# Nanobody variants against a TusA family sulfurtransferase

Target, a sulfurtransferase TusA family protein from Thermoprotei: MSSEKKRFTIDLEKEAVTCGGVVAAILTNLKRVKPGEELYVKAGEDQIKELNEILDLLNRHEIIKIITKYSDREYILMRLK

Starting nanobody, numbered sequentially along the chain: EVQLVESGGGLVQAGGSLRLSCAASGFTISSYRVYWYRQAPGKEREWVAAILRSGGTQYADSVKGRFTISRDNSKNTVYLQMNSLKPEDTAVYYCNVDKRIDVGRYEDYWGQGTQVTVSS

Predicted complex (target, then binder):
Amino acid sequence: MSSEKKRFTIDLEKEAVTCGGVVAAILTNLKRVKPGEELYVKAGEDQIKELNEILDLLNRHEIIKIITKYSDREYILMRLK
Amino acid sequence: EVQLVESGGGLVQAGGSLRLSCAASGFTISSYRVYWYRQAPGKEREWVAAILRSGGTQYADSVKGRFTISRDNSKNTVYLQMNSLKPEDTAVYYCNVDKRIDVGRYEDYWGQGTQVTVSS
Repeated sequence: MSSEKKRFTIDLEKEAVTCGGVVAAILTNLKRVKPGEELYVKAGEDQIKELNEILDLLNRHEIIKIITKYSDREYILMRLK
Repeated sequence: EVQLVESGGGLVQAGGSLRLSCAASGFTISSYRVYWYRQAPGKEREWVAAILRSGGTQYADSVKGRFTISRDNSKNTVYLQMNSLKPEDTAVYYCNVDKRIDVGRYEDYWGQGTQVTVSS
């Protein structure tokens, strides 16, 4: 289903290679997401641990809200600050 | 028992003001981020405002400058002051606490909602 809200998408299998890692890919994409906007993230199986670590950090520092967890590799996030 | 109870909704003319309350029981509200959402009939629920554990605030573009979220820790309550109300602000307003600890664990609490109706 197409989202009514603007939702940025990260395919970490592609973008981690381009950006130099999972963390770099997420941080680079967050720069263009305004507070209140959503980000869809999908990762490969070998990226789960690194994804968990960066999402936990961003959540603890109140940079994001985890809106939906579809699986260990698939999330909807909302930028907070 | 954890509860969130919204109050303060009602019928108001365009240009008017309302203050919504979200009273928490069973936990300390300042330990968590608190969000206001709203849902108009036939539409998806949309985020309105947030108050962070740090006290920082964030707003959706549609309400920025008109709505103010605040917290009174002595009353264990979060408020949404809504000024310059417009008919498009008509919705059921919900408060939400996301008690997420990490990606693997969270508890998500919602109030019952309070109706705000803005007439022209």

All structures here are modeled, so read every effect on binding as a prediction rather than a measurement.

## Variant 1

The nanobody receives Tyr35 to Asp, Leu52 to Asn, Ser54 to Lys and Asp98 to Trp. It ranks far worse, with no reliable pose, so the starting sequence remains the working design. In that design, CDR1's Tyr35 rests against target Lys65, Met78 and Leu80, both CDR2 residues engage target Glu62, and CDR3's Asp98 forms a salt bridge with target Lys65. Any of these could be the costly loss.

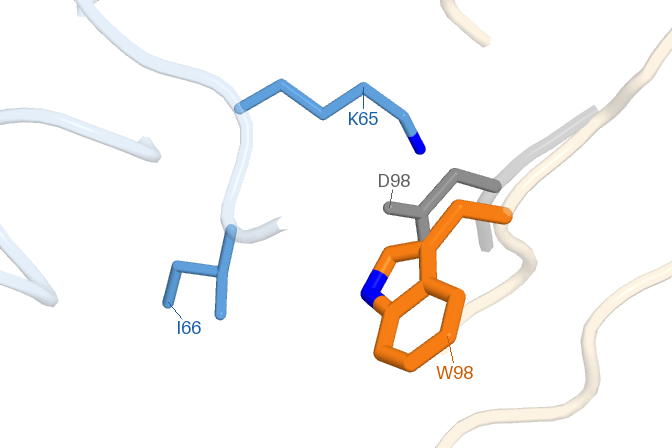
Asp98 to Trp, overlaid on the earlier pose near target Lys65 and Ile66, with the old side chain gray, the new one orange and target residues blue. These views use one predicted model apiece and draw its polar contacts as dashes; the text counts only contacts that most of the models share.

## Variant 2

Arg33 to Gln in CDR1, with Ile101 to Val in CDR3, is predicted to weaken binding and is dropped. Arg33 hydrogen-bonds to target Asn59 and the Ile64 backbone while lying against Glu62 and Leu80. The shorter glutamine keeps only the Glu62 contact, and binder Ser54 also loses a hydrogen bond to that residue. Ile101 only grazes the target, making the arginine the likelier loss.

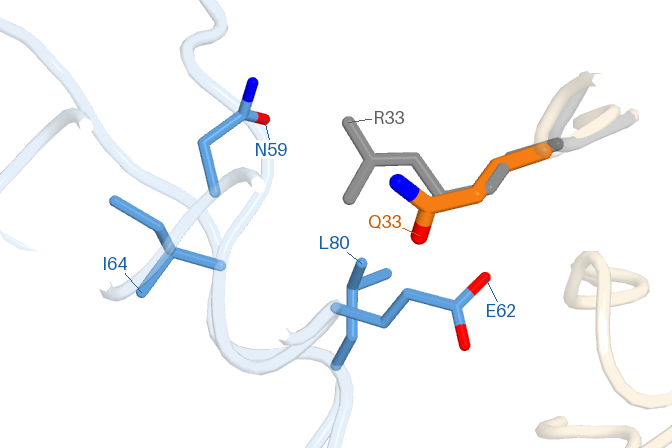
Arg33 to Gln among target Asn59, Glu62, Ile64 and Leu80.

## Variant 3

With Arg33 to Ala and Tyr35 to Ala, the nanobody ranks far lower. No dependable complex emerges, and the working design stands. Methyl groups can replace neither the arginine's hydrogen bonds nor the tyrosine's broad ring, so CDR1 probably loses much of its grip.

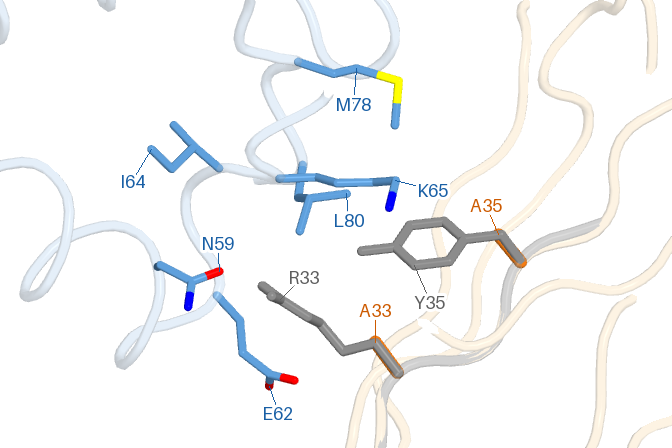
Arg33 to Ala and Tyr35 to Ala, overlaid on the earlier pose with target Asn59, Glu62, Ile64, Lys65, Met78 and Leu80.

## Variant 4

Arg53 to Leu in CDR2, with Arg100 to Tyr in CDR3, is computed to be favorable and gives the new working design. Where Arg100 leaned on target Ile66, the tyrosine hydrogen-bonds to Asp56 and lies along Asp56, Asn59 and Arg60. A ring tipped with a hydroxyl plausibly suits this polar, helical surface. Leu53 gives up the salt bridge to target Glu62 and a hydrogen bond to the Arg60 backbone, but still nestles against Glu62 and bonds to it through its own backbone. The two effects cannot be separated.

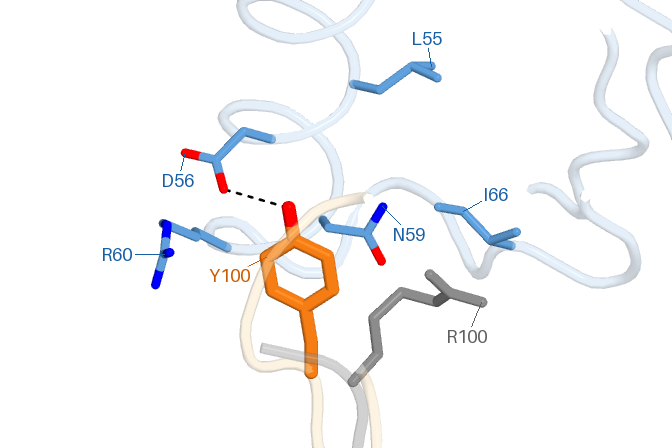
Arg100 to Tyr beside target Leu55, Asp56, Asn59, Arg60 and Ile66.

## Variant 5

Tyr35 to Phe, Leu52 to Ala, Asp98 to Pro and Asp102 to Ser together rank far worse. The model finds no trustworthy pose, and Variant 4 stays. Phenylalanine preserves the ring at 35, but alanine trims a side chain that touches target Glu62 and Lys81. Proline removes the charge facing target Lys65 and may distort CDR3, so this says little about the tyrosine's hydroxyl.

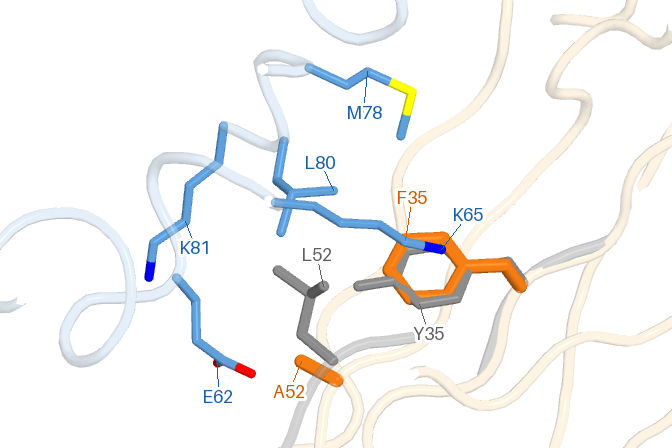
Tyr35 to Phe and Leu52 to Ala, overlaid on the earlier pose with target Glu62, Lys65, Met78, Leu80 and Lys81.

## Variant 6

Leu52 to Lys and Ser54 to Pro, both in CDR2, are predicted to weaken binding greatly and are discarded. Lys52 still meets target Glu62 but brings a positive charge close to target Lys81. Proline has neither a hydroxyl nor a backbone NH, and Ser54's hydrogen bonds to Glu62 disappear. Repulsion and a constrained loop may both contribute.

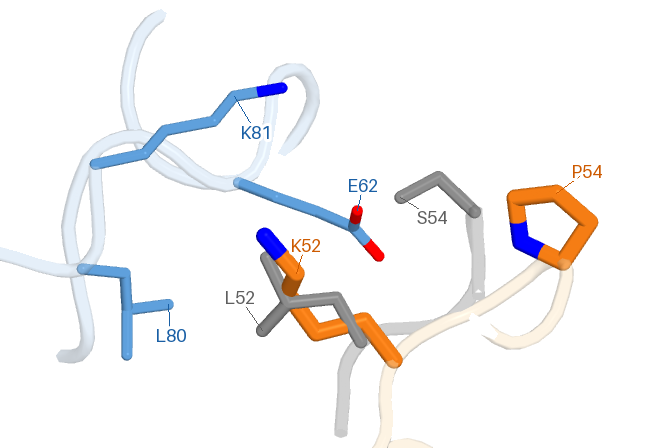
Leu52 to Lys and Ser54 to Pro near target Glu62, Leu80 and Lys81.

## Variant 7

A variant carrying Ser54 to Gly and Ile101 to Val ranks about the same, leaving the working design unchanged. Gly54 makes no lasting contact with target Glu62, and Val101 only brushes target Arg60, to which the Ile101 backbone was hydrogen-bonded. These bonds appear dispensable, suggesting that Variant 6 suffers from more than the loss of serine.

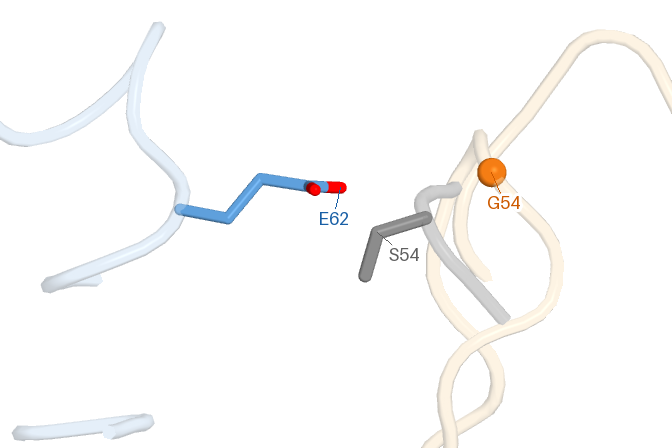
Ser54 to Gly next to target Glu62.

## Variant 8

After Gln58 to Phe in CDR2 and Tyr100 to Thr, the nanobody is predicted to bind worse, and neither substitution is kept. Gln58 spans target Pro35, Leu80 and Lys81, whereas phenylalanine here meets only Lys81. Thr100 hydrogen-bonds to target Asn59 but loses the tyrosine's bond to Asp56 and its broad contact. Reduced coverage at either site could explain the drop.

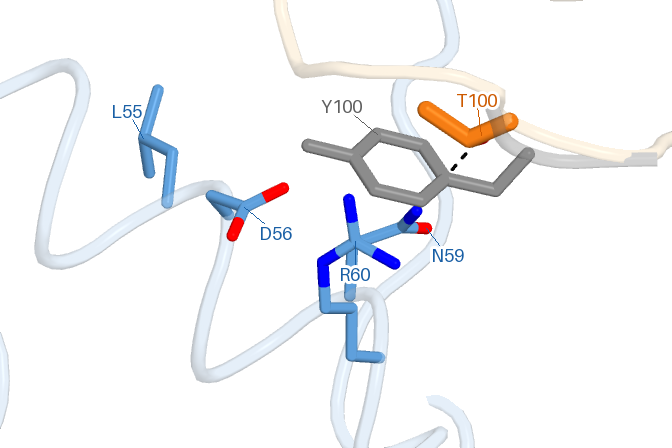
Tyr100 to Thr near target Leu55, Asp56, Asn59 and Arg60.

## Variant 9

Tyr35 to Arg with Tyr100 to Asn is computed to be strongly unfavorable. It yields no credible pose and is set aside. Arginine would put a positive charge beside target Lys65 and nonpolar Met78 and Leu80, while asparagine is probably too small to cover the helix as Tyr100 does.

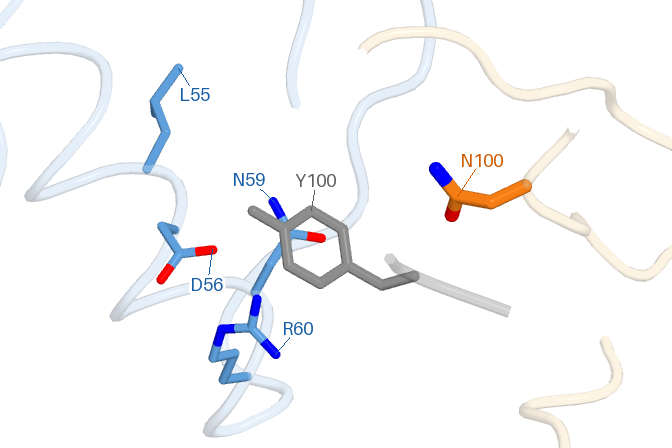
Tyr100 to Asn, overlaid on the earlier pose with target Leu55, Asp56, Asn59 and Arg60.

## Variant 10

Pairing Tyr35 to Asp with Tyr100 to Thr ranks far lower, and Variant 4 remains. The pose is unresolved. Since Thr100 allows a defined complex in Variant 8, suspicion falls on Asp35. Although it could complement target Lys65, a small charged group is a poor partner for Met78 and Leu80.

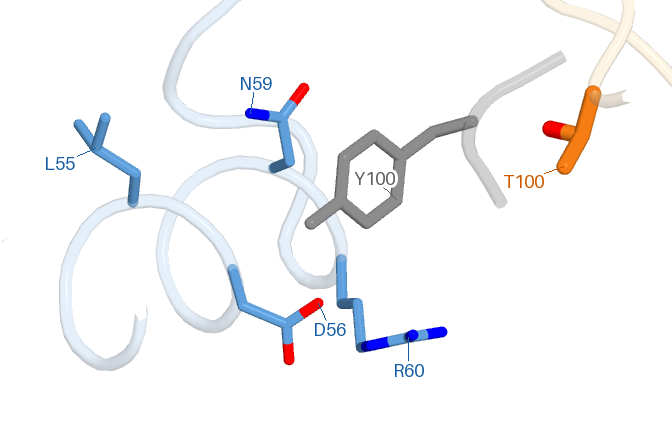
Tyr100 to Thr, overlaid on the earlier pose with target Leu55, Asp56, Asn59 and Arg60.

## Variant 11

The substitutions are Arg33 to Lys, Tyr35 to Arg, Tyr100 to Thr and Ile101 to Phe. This variant is predicted to bind far worse, cannot be placed reliably, and is dropped. Lysine keeps Arg33's charge but offers fewer hydrogen-bond donors, and the rings covering target Leu80 and Asp56 are gone. The effect of the bulkier Phe101 is unknown.

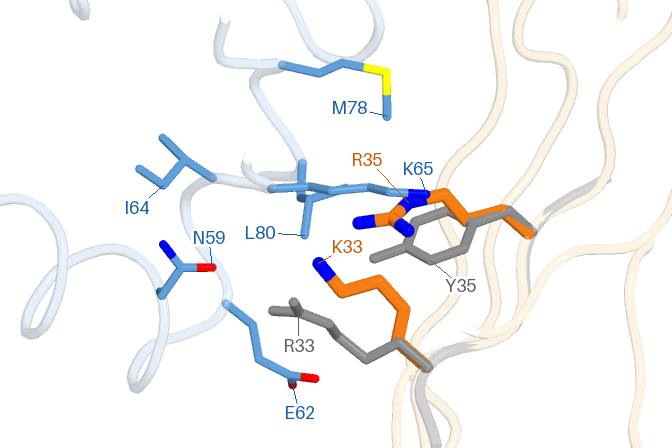
Tyr35 to Arg and Arg33 to Lys, overlaid on the earlier pose with target Asn59, Glu62, Ile64, Lys65, Met78 and Leu80.

## Variant 12

Tyr35 to Asp with Asp98 to Trp ranks far worse and is not kept. Again no convincing pose forms. Both original residues contact target Lys65, one through its ring and the other through a salt bridge. Exchanging the places of aromatic and acid apparently fails to restore that arrangement, even with CDR2 left alone.

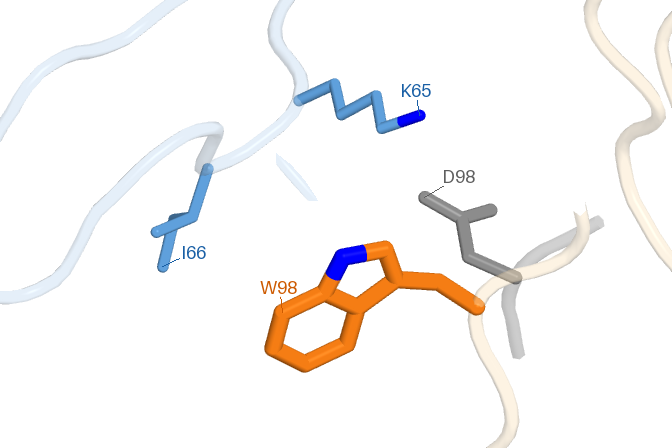
Asp98 to Trp, overlaid on the earlier pose with target Lys65 and Ile66.

## Variant 13

Leu53 to Arg, Gln58 to Phe, Tyr100 to Arg and Asp108 to Glu are together predicted to weaken binding sharply, so Variant 4 holds. Arg53 regains its salt bridge to target Glu62, but binder Ser54 loses its bonds there, and Arg100 lacks the tyrosine's bond to target Asp56. Phe58 this time retains the glutamine's contacts, and Glu108 in CDR3 pairs with target Lys65. Undoing Variant 4 probably contributes, though the contacts do not explain so large a drop.

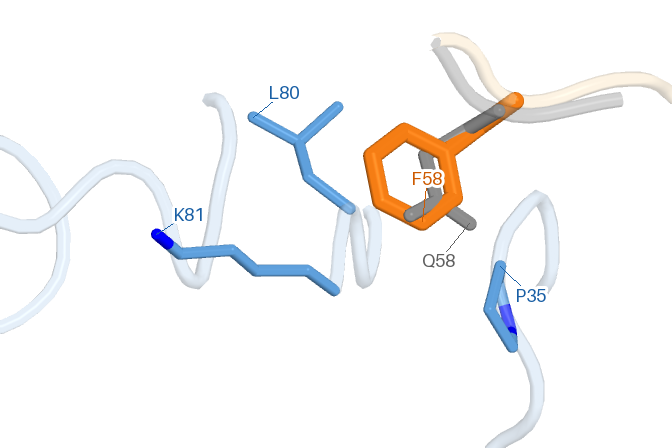
Gln58 to Phe beside target Pro35, Leu80 and Lys81.

## Variant 14

Gln58 to Thr with Asp108 to Glu ranks higher and becomes the working design. Threonine gives up target Pro35 and Lys81 but stays against Leu80 and hydrogen-bonds to its backbone. Asp108 had no stable partner, while glutamate, one methylene longer, reaches target Lys65 to form a salt bridge. Either could help, though that same bridge does not rescue Variant 13.

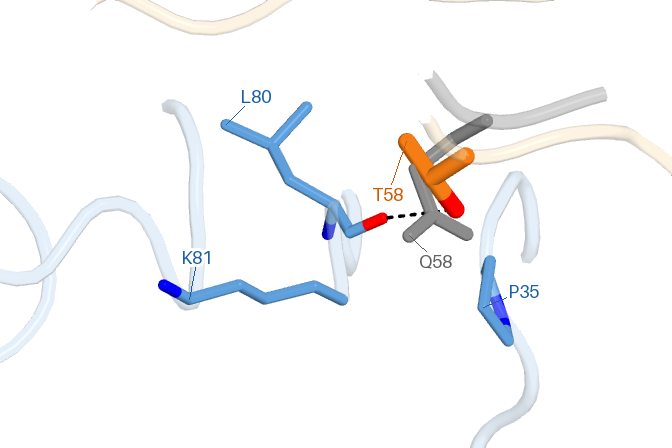
Gln58 to Thr beside target Pro35, Leu80 and Lys81.

## Variant 15

Val34 to Thr in CDR1 joins Ile101 to Val, Asp102 to Gly and Tyr106 to Val in CDR3. The combination is predicted to bind better and is carried forward as the working design. Residues 34 and 101 stay clear of the target, and Gly102 only skims target Asp56. Val106 keeps a nonpolar contact with target Ile66 but loses the tyrosine's hydrogen bonds and its contact with Lys65.

Elsewhere, binder Arg33 gains hydrogen bonds to target Asn59 and the Ile64 backbone, and framework Tyr37 meets target Lys65, while binder Asp98 loses its salt bridge. The benefit may be indirect, with smaller side chains letting the loops settle.

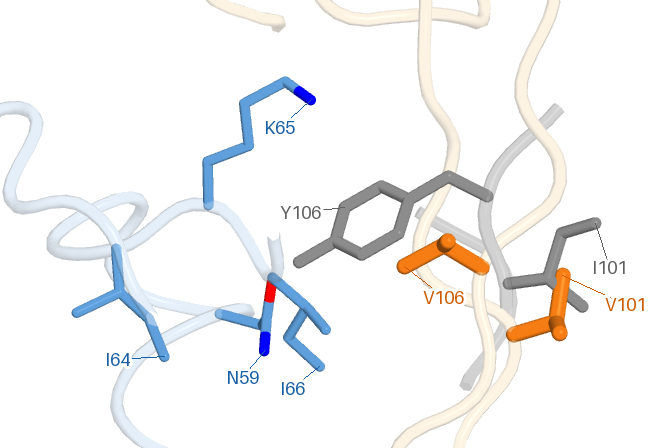
Tyr106 to Val and Ile101 to Val near target Asn59, Ile64, Lys65 and Ile66.

## Variant 16

Arg33 to Ser, with Gly104 to Arg in CDR3, is computed to be unfavorable and is not adopted. Serine hydrogen-bonds to target Glu62 instead of Asn59 and Ile64, echoing the loss of reach in Variant 2. Gly104 sits lightly against target Asn52, Leu55, Ile66, Lys69 and Tyr75. Arginine finds no stable contact there, perhaps because of its bulk or the nearby lysine.

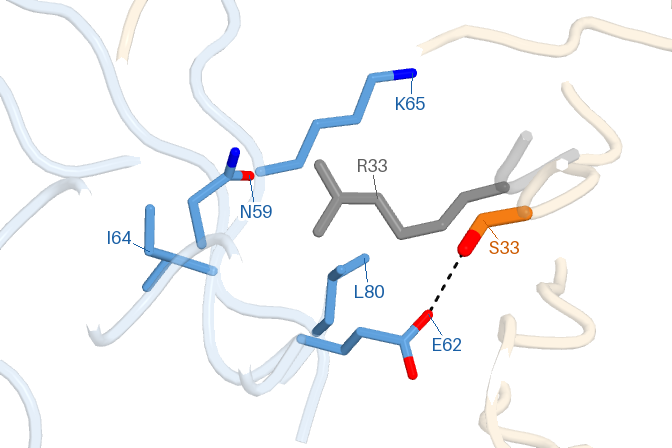
Arg33 to Ser among target Asn59, Glu62, Ile64, Lys65 and Leu80.

## Variant 17

CDR3 takes Asp98 to Glu, Tyr100 to Phe, Arg105 to Gln and Glu108 to Lys. The result ranks far lower, and the working design is retained. Glu98 forms a salt bridge with target Lys65, and Gln105 removes a positive charge near target Lys69. However, Phe100 cannot hydrogen-bond to target Asp56, and Lys108 forfeits the glutamate's bridge to Lys65. These losses plausibly outweigh the gains.

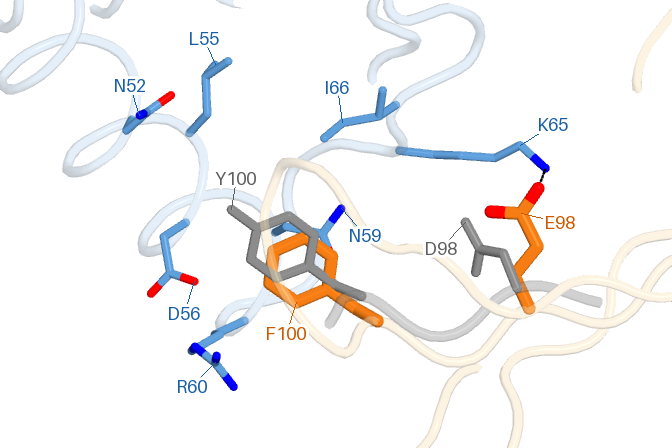
Tyr100 to Phe and Asp98 to Glu with target Asn52, Leu55, Asp56, Asn59, Arg60, Lys65 and Ile66.

## What this target wants from a binder

The best design overall is Variant 15, which also carries the substitutions of Variants 4 and 14. It ranks far better than the start and has a confidently modeled interface.

Final sequence: EVQLVESGGGLVQAGGSLRLSCAASGFTISSYRTYWYRQAPGKEREWVAAILLSGGTTYADSVKGRFTISRDNSKNTVYLQMNSLKPEDTAVYYCNVDKYVGVGRVEEYWGQGTQVTVSS

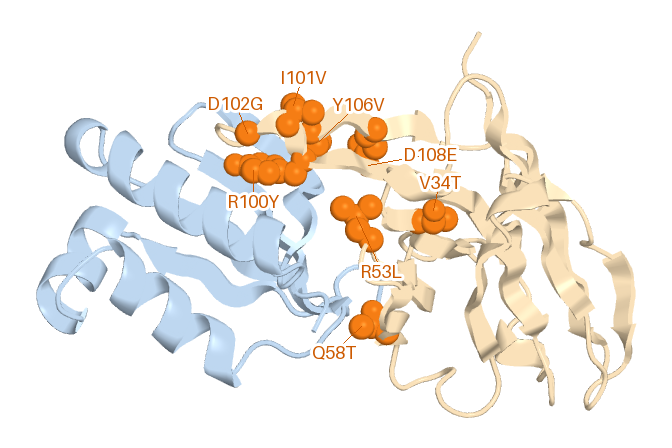
The final complex, with the target pale blue, the binder pale orange and side chains that differ from the start as orange spheres.

In CDR1, the predictions favor a long hydrogen-bond donor, Arg33, reaching target Asn59 and Ile64, and the aromatic Tyr35 against target Lys65 and Leu80. Every variant replacing Tyr35 loses its pose, although none changes it alone. Framework Trp47, never varied, covers target Pro35, Gly36 and Met78.

In CDR2, they favor leucines at 52 and 53 around target Glu62 and a compact, polar Thr58 at target Leu80. Position 54 appears to accept serine or glycine.

In CDR3, they favor Tyr100, with both ring and hydroxyl, at target Asp56, a small nonpolar Val106 at target Ile66, and an acid at 108 long enough to reach target Lys65. Glycine appears to suit 102 and 104.

The predictions argue against shortening Arg33, replacing either Tyr35 or Tyr100, putting proline at 54, or placing positive charges near the target's lysines at binder positions 35, 52, 104 or 108. Because substitutions always come in groups, each of these preferences is an inference.